The target was an SCP2 domain-containing protein from Betaproteobacteria.

Target sequence: MNAFPELPWFRAYAAALEKDADFRANCRWFRGRVAFRVDGQACTVAFDDGMVTGVEEGMQGAEYVLSAPRSCWDRLLHADITLLRLYRAGELDIRGRNTEIMKNWKALFWIAEGMKLVAGSGRKD

Starting minibinder sequence: NPPRLPTKKEAFVIVWEVLQELSENHGVESVEEVDEETFKRLAKILLEKEGLVASEEVIDRVWRKIQ

Structure prediction before any mutation:
Amino acid sequence: MNAFPELPWFRAYAAALEKDADFRANCRWFRGRVAFRVDGQACTVAFDDGMVTGVEEGMQGAEYVLSAPRSCWDRLLHADITLLRLYRAGELDIRGRNTEIMKNWKALFWIAEGMKLVAGSGRKD
Amino acid sequence: NPPRLPTKKEAFVIVWEVLQELSENHGVESVEEVDEETFKRLAKILLEKEGLVASEEVIDRVWRKIQ
């Protein structure tokens, strides 16, 4: 498996999302650019109609930024913990226009849960 | 201790938690489907659970975050 949070990892993430029925069901109308910032490193994944349309290094054009230390991301990837739980604990930050975050809360939830598909821990259903 | 006003972060978390509850247990798929009365009832419950002021004014402000 490619090393998180390197660009090839996010390309594998994009491929996994394209095959995940839960993601497609819950994110089909989502359009936006989501940056994943891990310490001083970032990748951005672009979505249109619930499909990944691009994967890039950096944060250019990001409308949503999920930011945390590596150890926090490791918990999201490998443990049964959610994006919101980490945000509430002050360990992960969610940046973006508040109204857009609220409108797209479900997509952001599944975007984060989809990372578990690549980590090999799977999602609990 | 008396309840205190929610901070901006606490209000954000309350909104997200209500939306999550509506999705998981009430079949809501989008913000546009959210019933105001139902949202406010859940928001009040969650605010009280956290020891936060759950006045009509606070609940209205939380509701406006998804308007």

All the structures and outcomes here were computed, and none was measured in an experiment.

## Candidate 1: position 12

We began with F to N at position 12, in the binder's first helix, where the phenylalanine lay against the target's Y87, I101 and M102. Predicted binding was about unchanged, so the starting design remained our baseline, the best design so far. The asparagine still touched M102 and hydrogen-bonded to the target's Y87 and N98, perhaps making up for the lost ring.

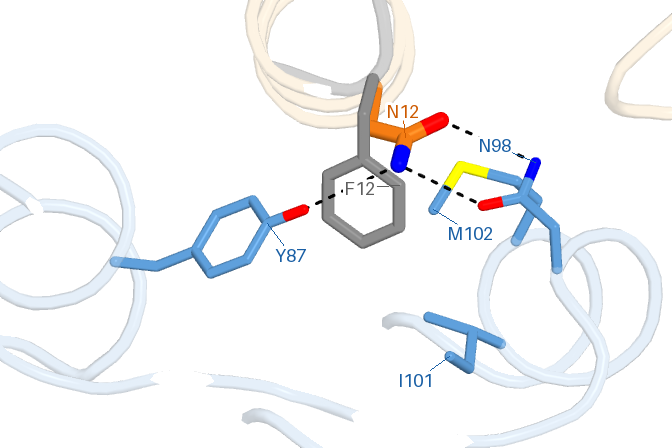
F to N at position 12, with the old side chain gray, the new one orange, and the target's Y87, N98, I101 and M102 blue. In every panel, a dashed line is a polar contact in that particular model; a bond that most other predictions lack is treated as absent in the text.

## Candidate 2: position 19

Further along that helix came L to Y at position 19, where the leucine rested on the target's W105. By the model, this candidate was less likely to bind, and we dropped it. It had no reliable pose to inspect, but a large ring with a polar tip may have fitted poorly there.

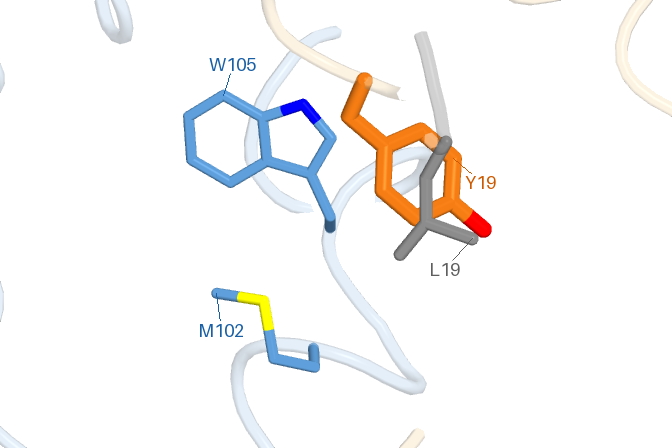
L to Y at position 19, with the target's M102 and W105.

## Candidate 3: position 19

The same leucine, beside the target's W105, was replaced in L to K at position 19. The predicted effect was negative, and leucine stayed. Again the model could not place the binder with confidence. Lysine may have brought a charge into a spot that preferred plain hydrocarbon.

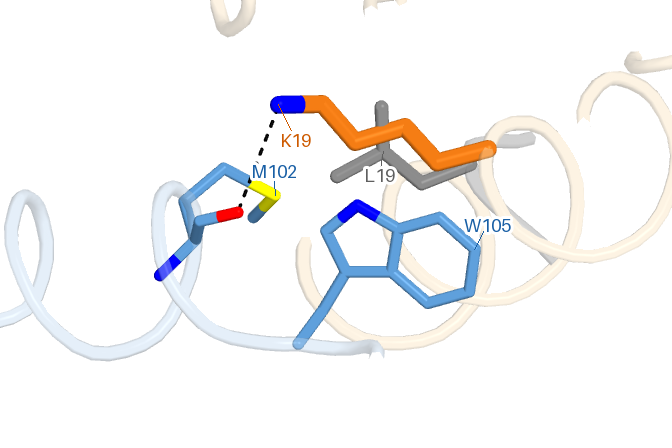
L to K at position 19, with the target's M102 and W105.

## Candidate 4: position 16

Next was W to F at position 16, a first-helix tryptophan touching the target's L84, I94 and W105. Expected affinity hardly moved, and the baseline stood. The phenylalanine gave up I94 but reached Y87, I101, M102 and F109, while the binder's F12 traded the target's Y87 and I101 for N98. Those gains and losses may have cancelled.

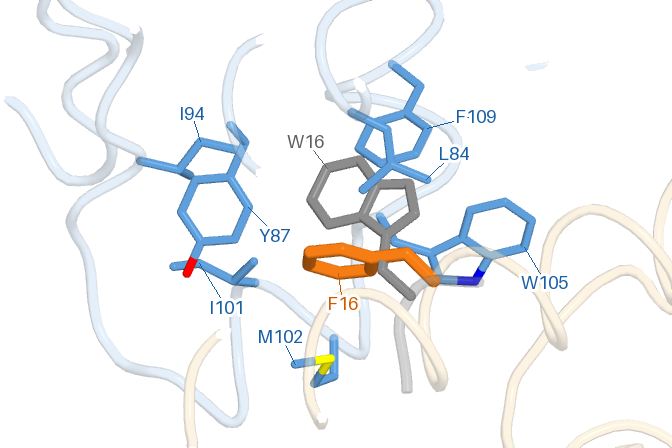
W to F at position 16, with target residues including L84, I94 and W105.

## Candidate 5: position 12

F to Y at position 12 added a hydroxyl to the ring that met the target's Y87, I101 and M102. This candidate was expected to be a weaker binder and was set aside. Its pose was uncertain. Since the small, polar asparagine had been tolerated, the trouble was more plausibly tyrosine's extra length than polarity itself.

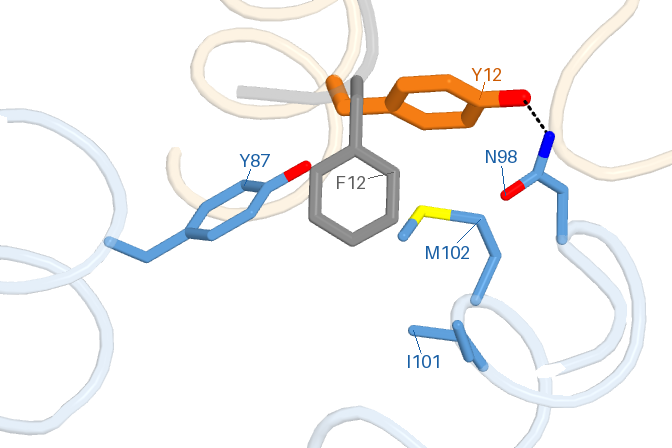
F to Y at position 12, with the target's Y87, N98, I101 and M102.

## Candidate 6: position 16

With W to H at position 16, we returned to the tryptophan against the target's L84, I94 and W105. The swap was expected to reduce affinity and was not kept. No dependable pose emerged, though histidine's polar ring would seem a poor match for such greasy neighbours.

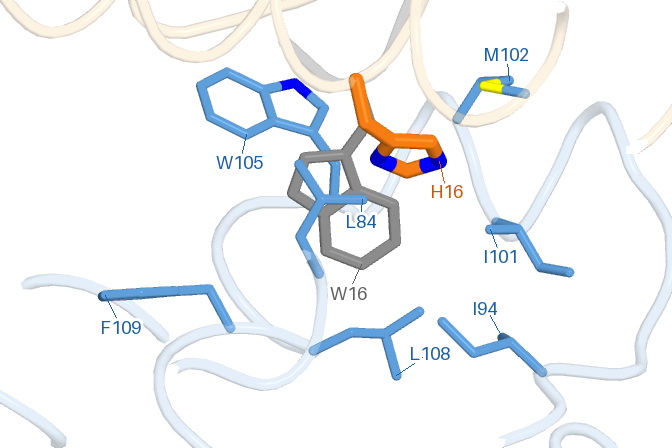
W to H at position 16, with target residues including L84, I94 and W105.

## Candidate 7: position 16

Then came W to L at position 16, removing the aromatic ring from among the target's L84, I94 and W105. By the model, this candidate was far more likely to bind, and it became the baseline.

The leucine nestled against L84, Y87, I101, M102 and W105. Around it, the binder's F12 gained the target's N98, E17 gained L84, and L19 moved from W105 to M102, while S23 lost its W105 contact and its hydrogen bond to K106. Phenylalanine had reached much the same patch without benefit, so leucine's compact shape probably let the helix seat better.

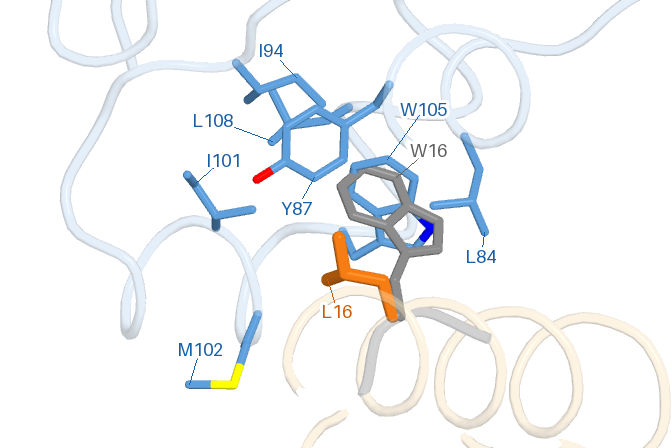
W to L at position 16, with target residues including L84, Y87, I101, M102 and W105.

## Candidate 8: positions 15, 23 and 29

This candidate combined V to L at position 15, S to K at position 23 and E to Y at position 29. In the first helix, V15 touched the target's M102 and S23 grazed its K106, while the binder's loop residue E29 formed a salt bridge with K106.

The predicted effect was strongly negative, and none was kept. There was no trustworthy pose. Adding a positive charge near K106 while removing a negative one may have hurt, but no single swap could be blamed.

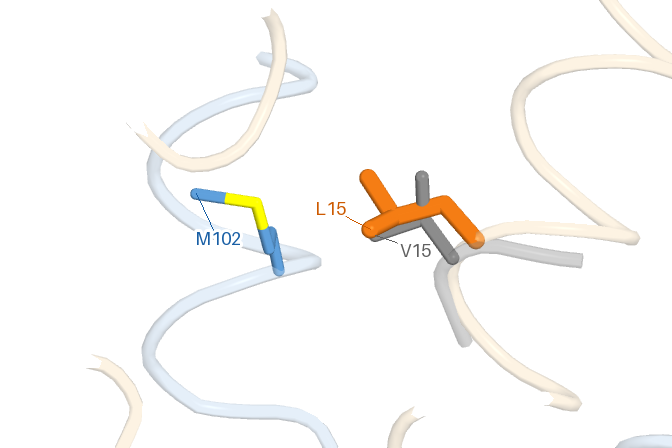
V to L at position 15, with the target's M102.

## Candidate 9: position 31

V to D at position 31 changed a loop valine that only brushed the target's M102 and K103. It was inferior by the score, so valine stayed. The aspartate made no consistent contact with the target, even with K103 to attract it. So marginal a contact did not readily explain the decline.

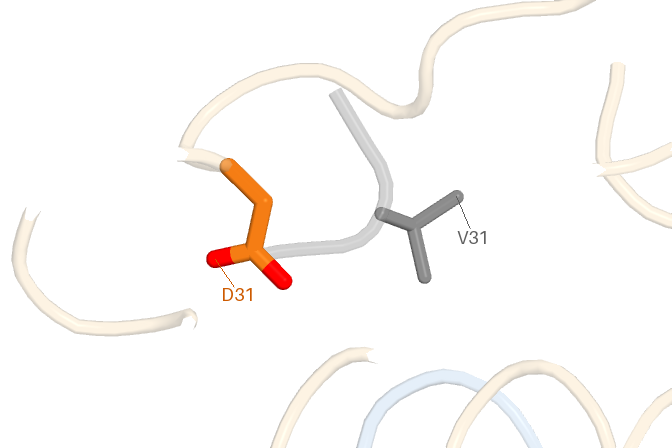
V to D at position 31, with the old binder laid onto the new pose and no target residue close enough to be drawn.

## Candidate 10: position 16

L to V at position 16 shortened the side chain seated among the target's L84, Y87, I101, M102 and W105. We were left with what was expected to be a much weaker binder, and kept leucine. The model settled on no firm pose. Valine was probably too short to fill the site, and its early branching also suits helices less well.

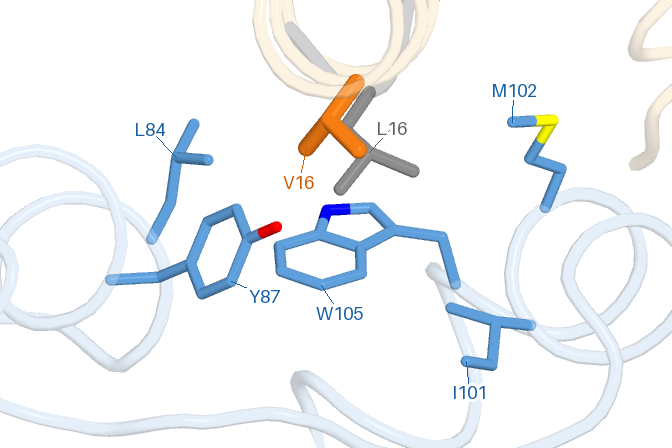
L to V at position 16, with the target's L84, Y87, I101, M102 and W105.

## Candidate 11: position 20

One helical turn along was Q to I at position 20. The glutamine hydrogen-bonded to the target's W105 and leaned on both W105 and F109. This swap was expected to reduce affinity sharply and was discarded. Isoleucine kept only the W105 packing, and the binder's F12 lost the target's Y87. The site seemed to need a longer side chain with a polar end.

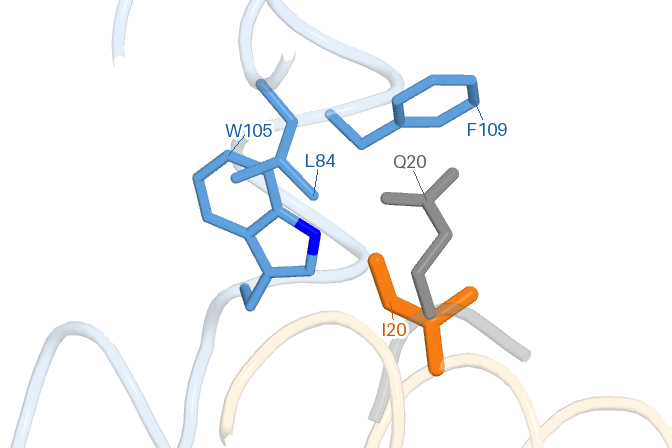
Q to I at position 20, with the target's L84, W105 and F109.

## Candidate 12: position 29

Here E to Y at position 29 appeared on its own, replacing the loop glutamate paired with the target's K106. The model judged it less likely to bind, and the baseline held. Tyrosine lay against K106 but could not form a salt bridge, which suggested that the negative charge mattered.

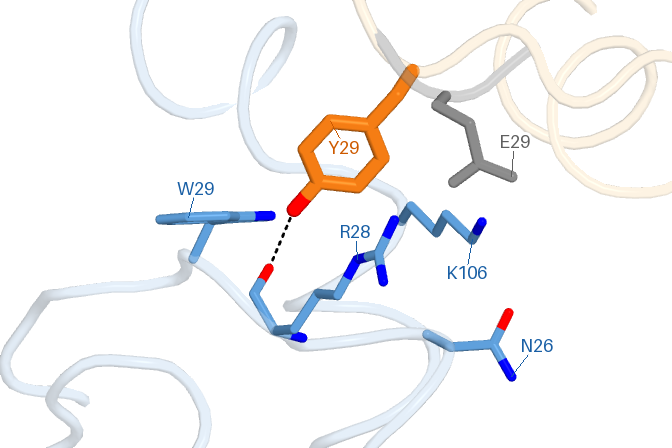
E to Y at position 29, with the target's N26, R28, W29 and K106.

## Candidate 13: position 20

Q to V at position 20 revisited the glutamine that touched the target's F109 and hydrogen-bonded to its W105. By the score it was far inferior, so it went no further. Valine still touched W105, but the hydrogen bond and the F109 contact disappeared, and the binder's L16 lost the target's Y87. As with isoleucine, a branched, nonpolar group apparently could not do glutamine's job.

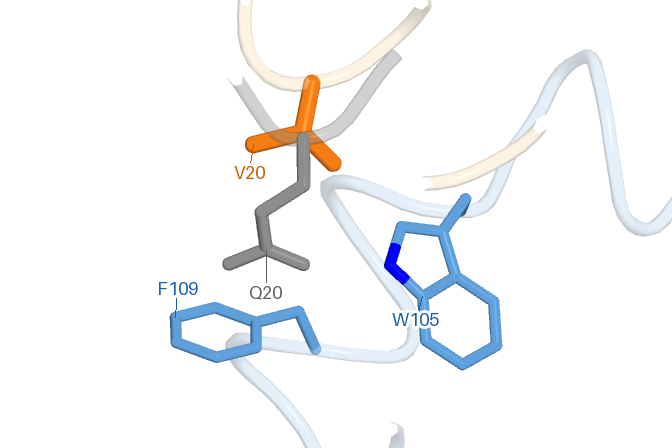
Q to V at position 20, with the target's W105 and F109.

## Candidate 14: position 19

In this baseline the binder's L19 rested on the target's M102, and the swap was L to Q at position 19. Predicted affinity fell steeply, and leucine was retained. The glutamine hydrogen-bonded to the backbone of M102 and touched W105, so a new hydrogen bond was no guarantee of a gain. Together with tyrosine and lysine, it suggested that this position wanted a purely nonpolar side chain.

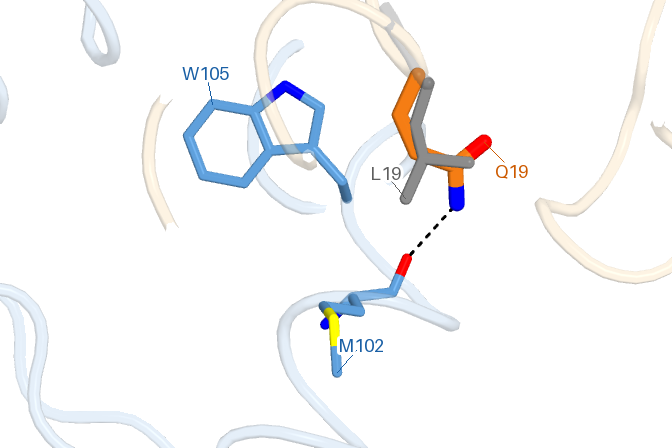
L to Q at position 19, with the target's M102 and W105.

## Candidate 15: position 65

Over in the third helix, K to S at position 65 replaced a lysine that just skimmed the target's M102. The predicted effect was neutral, and the swap was not carried forward. Serine made similarly faint contact, while the binder's I66 came to rest on M102. Position 65 was probably too peripheral to matter much.

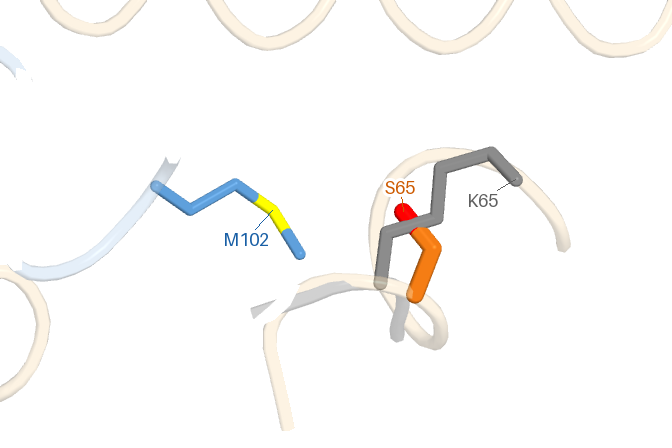
K to S at position 65, with the target's M102.

## Candidate 16: positions 13, 16 and 17

Three first-helix swaps came together: V to F at position 13, L to V at position 16 and E to D at position 17. The binder's V13 touched the target's Y87 and R88, L16 filled the hydrophobic patch between L84 and W105, and E17 touched L84 and made a salt bridge with R88.

This was expected to be a far weaker binder, and we kept none of it. Its placement was unreliable. Valine at 16 had already caused a large predicted loss alone, so the other swaps could not be judged.

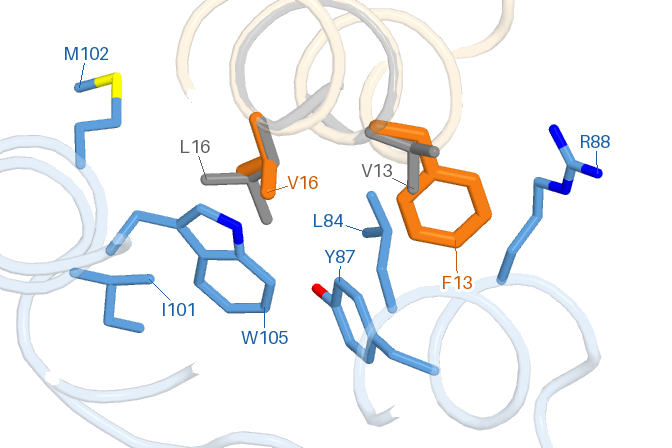
L to V at position 16 and V to F at position 13, laid onto the earlier design's pose, with target residues including L84, Y87, R88 and W105.

## Candidate 17: positions 20, 29 and 50

Another group comprised Q to E at position 20, E to D at position 29 and E to Q at position 50. The binder's Q20 engaged the target's W105 and F109, while E29 in the loop and E50 in the second helix formed salt bridges with the target's K106 and R88, respectively. Together the swaps were expected to enhance affinity, and all three entered the baseline.

E20 kept the W105 hydrogen bond and the F109 contact. D29 kept the salt bridge and also pressed against K106, while Q50 hydrogen-bonded to R88 and lay along it. Each preserved a polar link, perhaps with better geometry, but none could be credited individually.

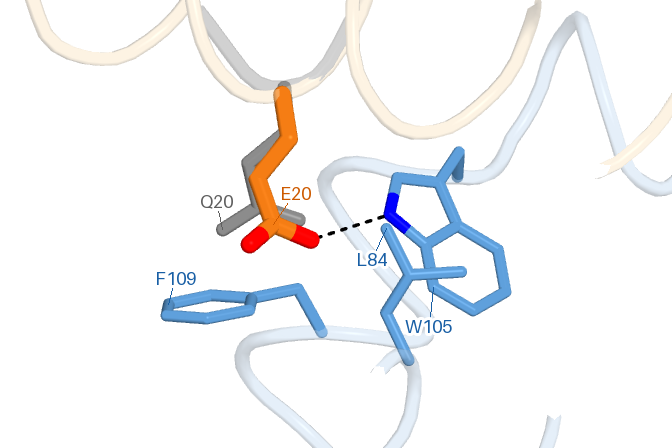
Q to E at position 20, with the target's L84, W105 and F109.

## Candidate 18: position 24

Near the end of the first helix came E to L at position 24, where the glutamate scarcely reached the target's F109. The predicted effect was positive, and this became the baseline. Leucine settled against the target's F109 and W110, probably covering aromatic surface that a charged group had suited poorly. The binder's E20 also gained the target's L84, and S23 came against K106, while D29 lost its packing there but kept its salt bridge.

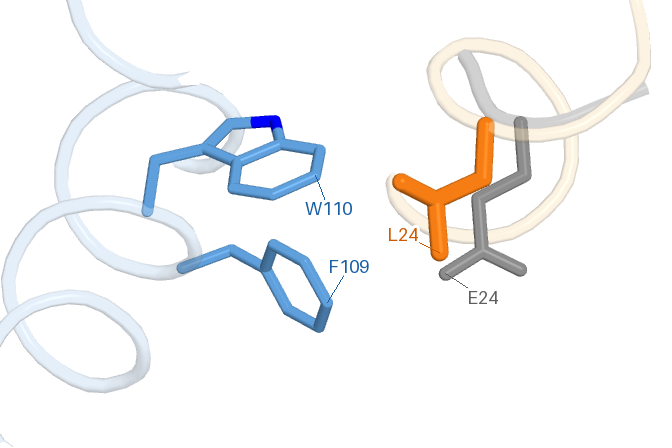
E to L at position 24, with the target's F109 and W110.

## Candidate 19: position 23

S to D at position 23 put a negative charge where the binder's serine touched the target's K106. By the model, this candidate was less likely to bind, so serine stayed. Aspartate touched K106 without forming a salt bridge. The contacts left the decline unexplained, though repulsion from the binder's E20 or D29 was a possibility.

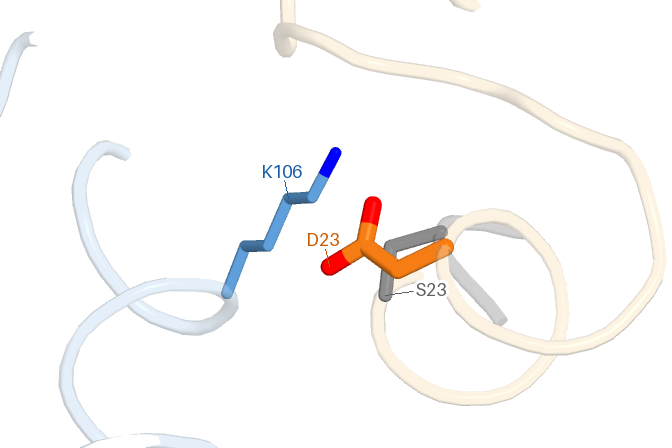
S to D at position 23, with the target's K106.

## What the predictions favored

The best design overall was candidate 18, carrying L16, E20, L24, D29 and Q50. It had a confidently modelled interface and was expected to be a far stronger binder than the start.

Final sequence: NPPRLPTKKEAFVIVLEVLEELSLNHGVDSVEEVDEETFKRLAKILLEKQGLVASEEVIDRVWRKIQ

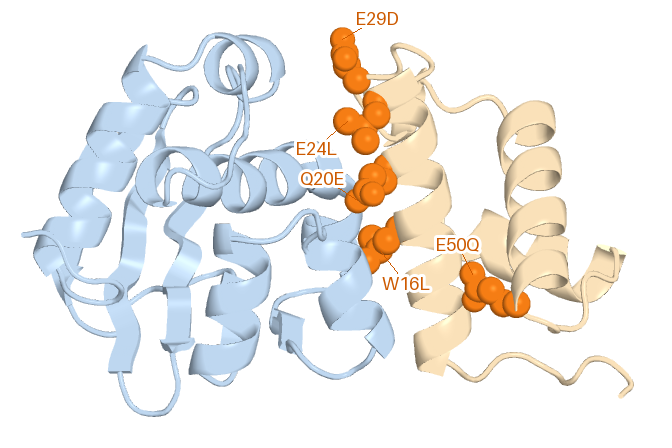
The whole final complex, with the target pale blue, the binder pale orange, and side chains that differ from the start as orange spheres.

The binder's first helix carried most of the interface. The predictions favored leucine at 16, among the target's L84, Y87, I101, M102 and W105, with further leucines at 19 against M102 and at 24 against F109 and W110. Position 12 accepted phenylalanine or, in the starting design, asparagine. The binder's K9, V13 and V15 added contacts around the target's Y87, R88 and M102, but were never varied alone.

Around that core, the model favored polar partners: glutamate or glutamine at 20 to hydrogen-bond with the target's W105, and an acidic residue at 29 for its K106. The binder's E17 and Q50 flanked the target's R88.

The choices to avoid, by these predictions, were valine or histidine at 16, tyrosine at 12 or 29, polar or charged groups at 19, and isoleucine or valine at 20. Aspartate at 23 or 31 was also disfavored, despite the target's nearby lysines.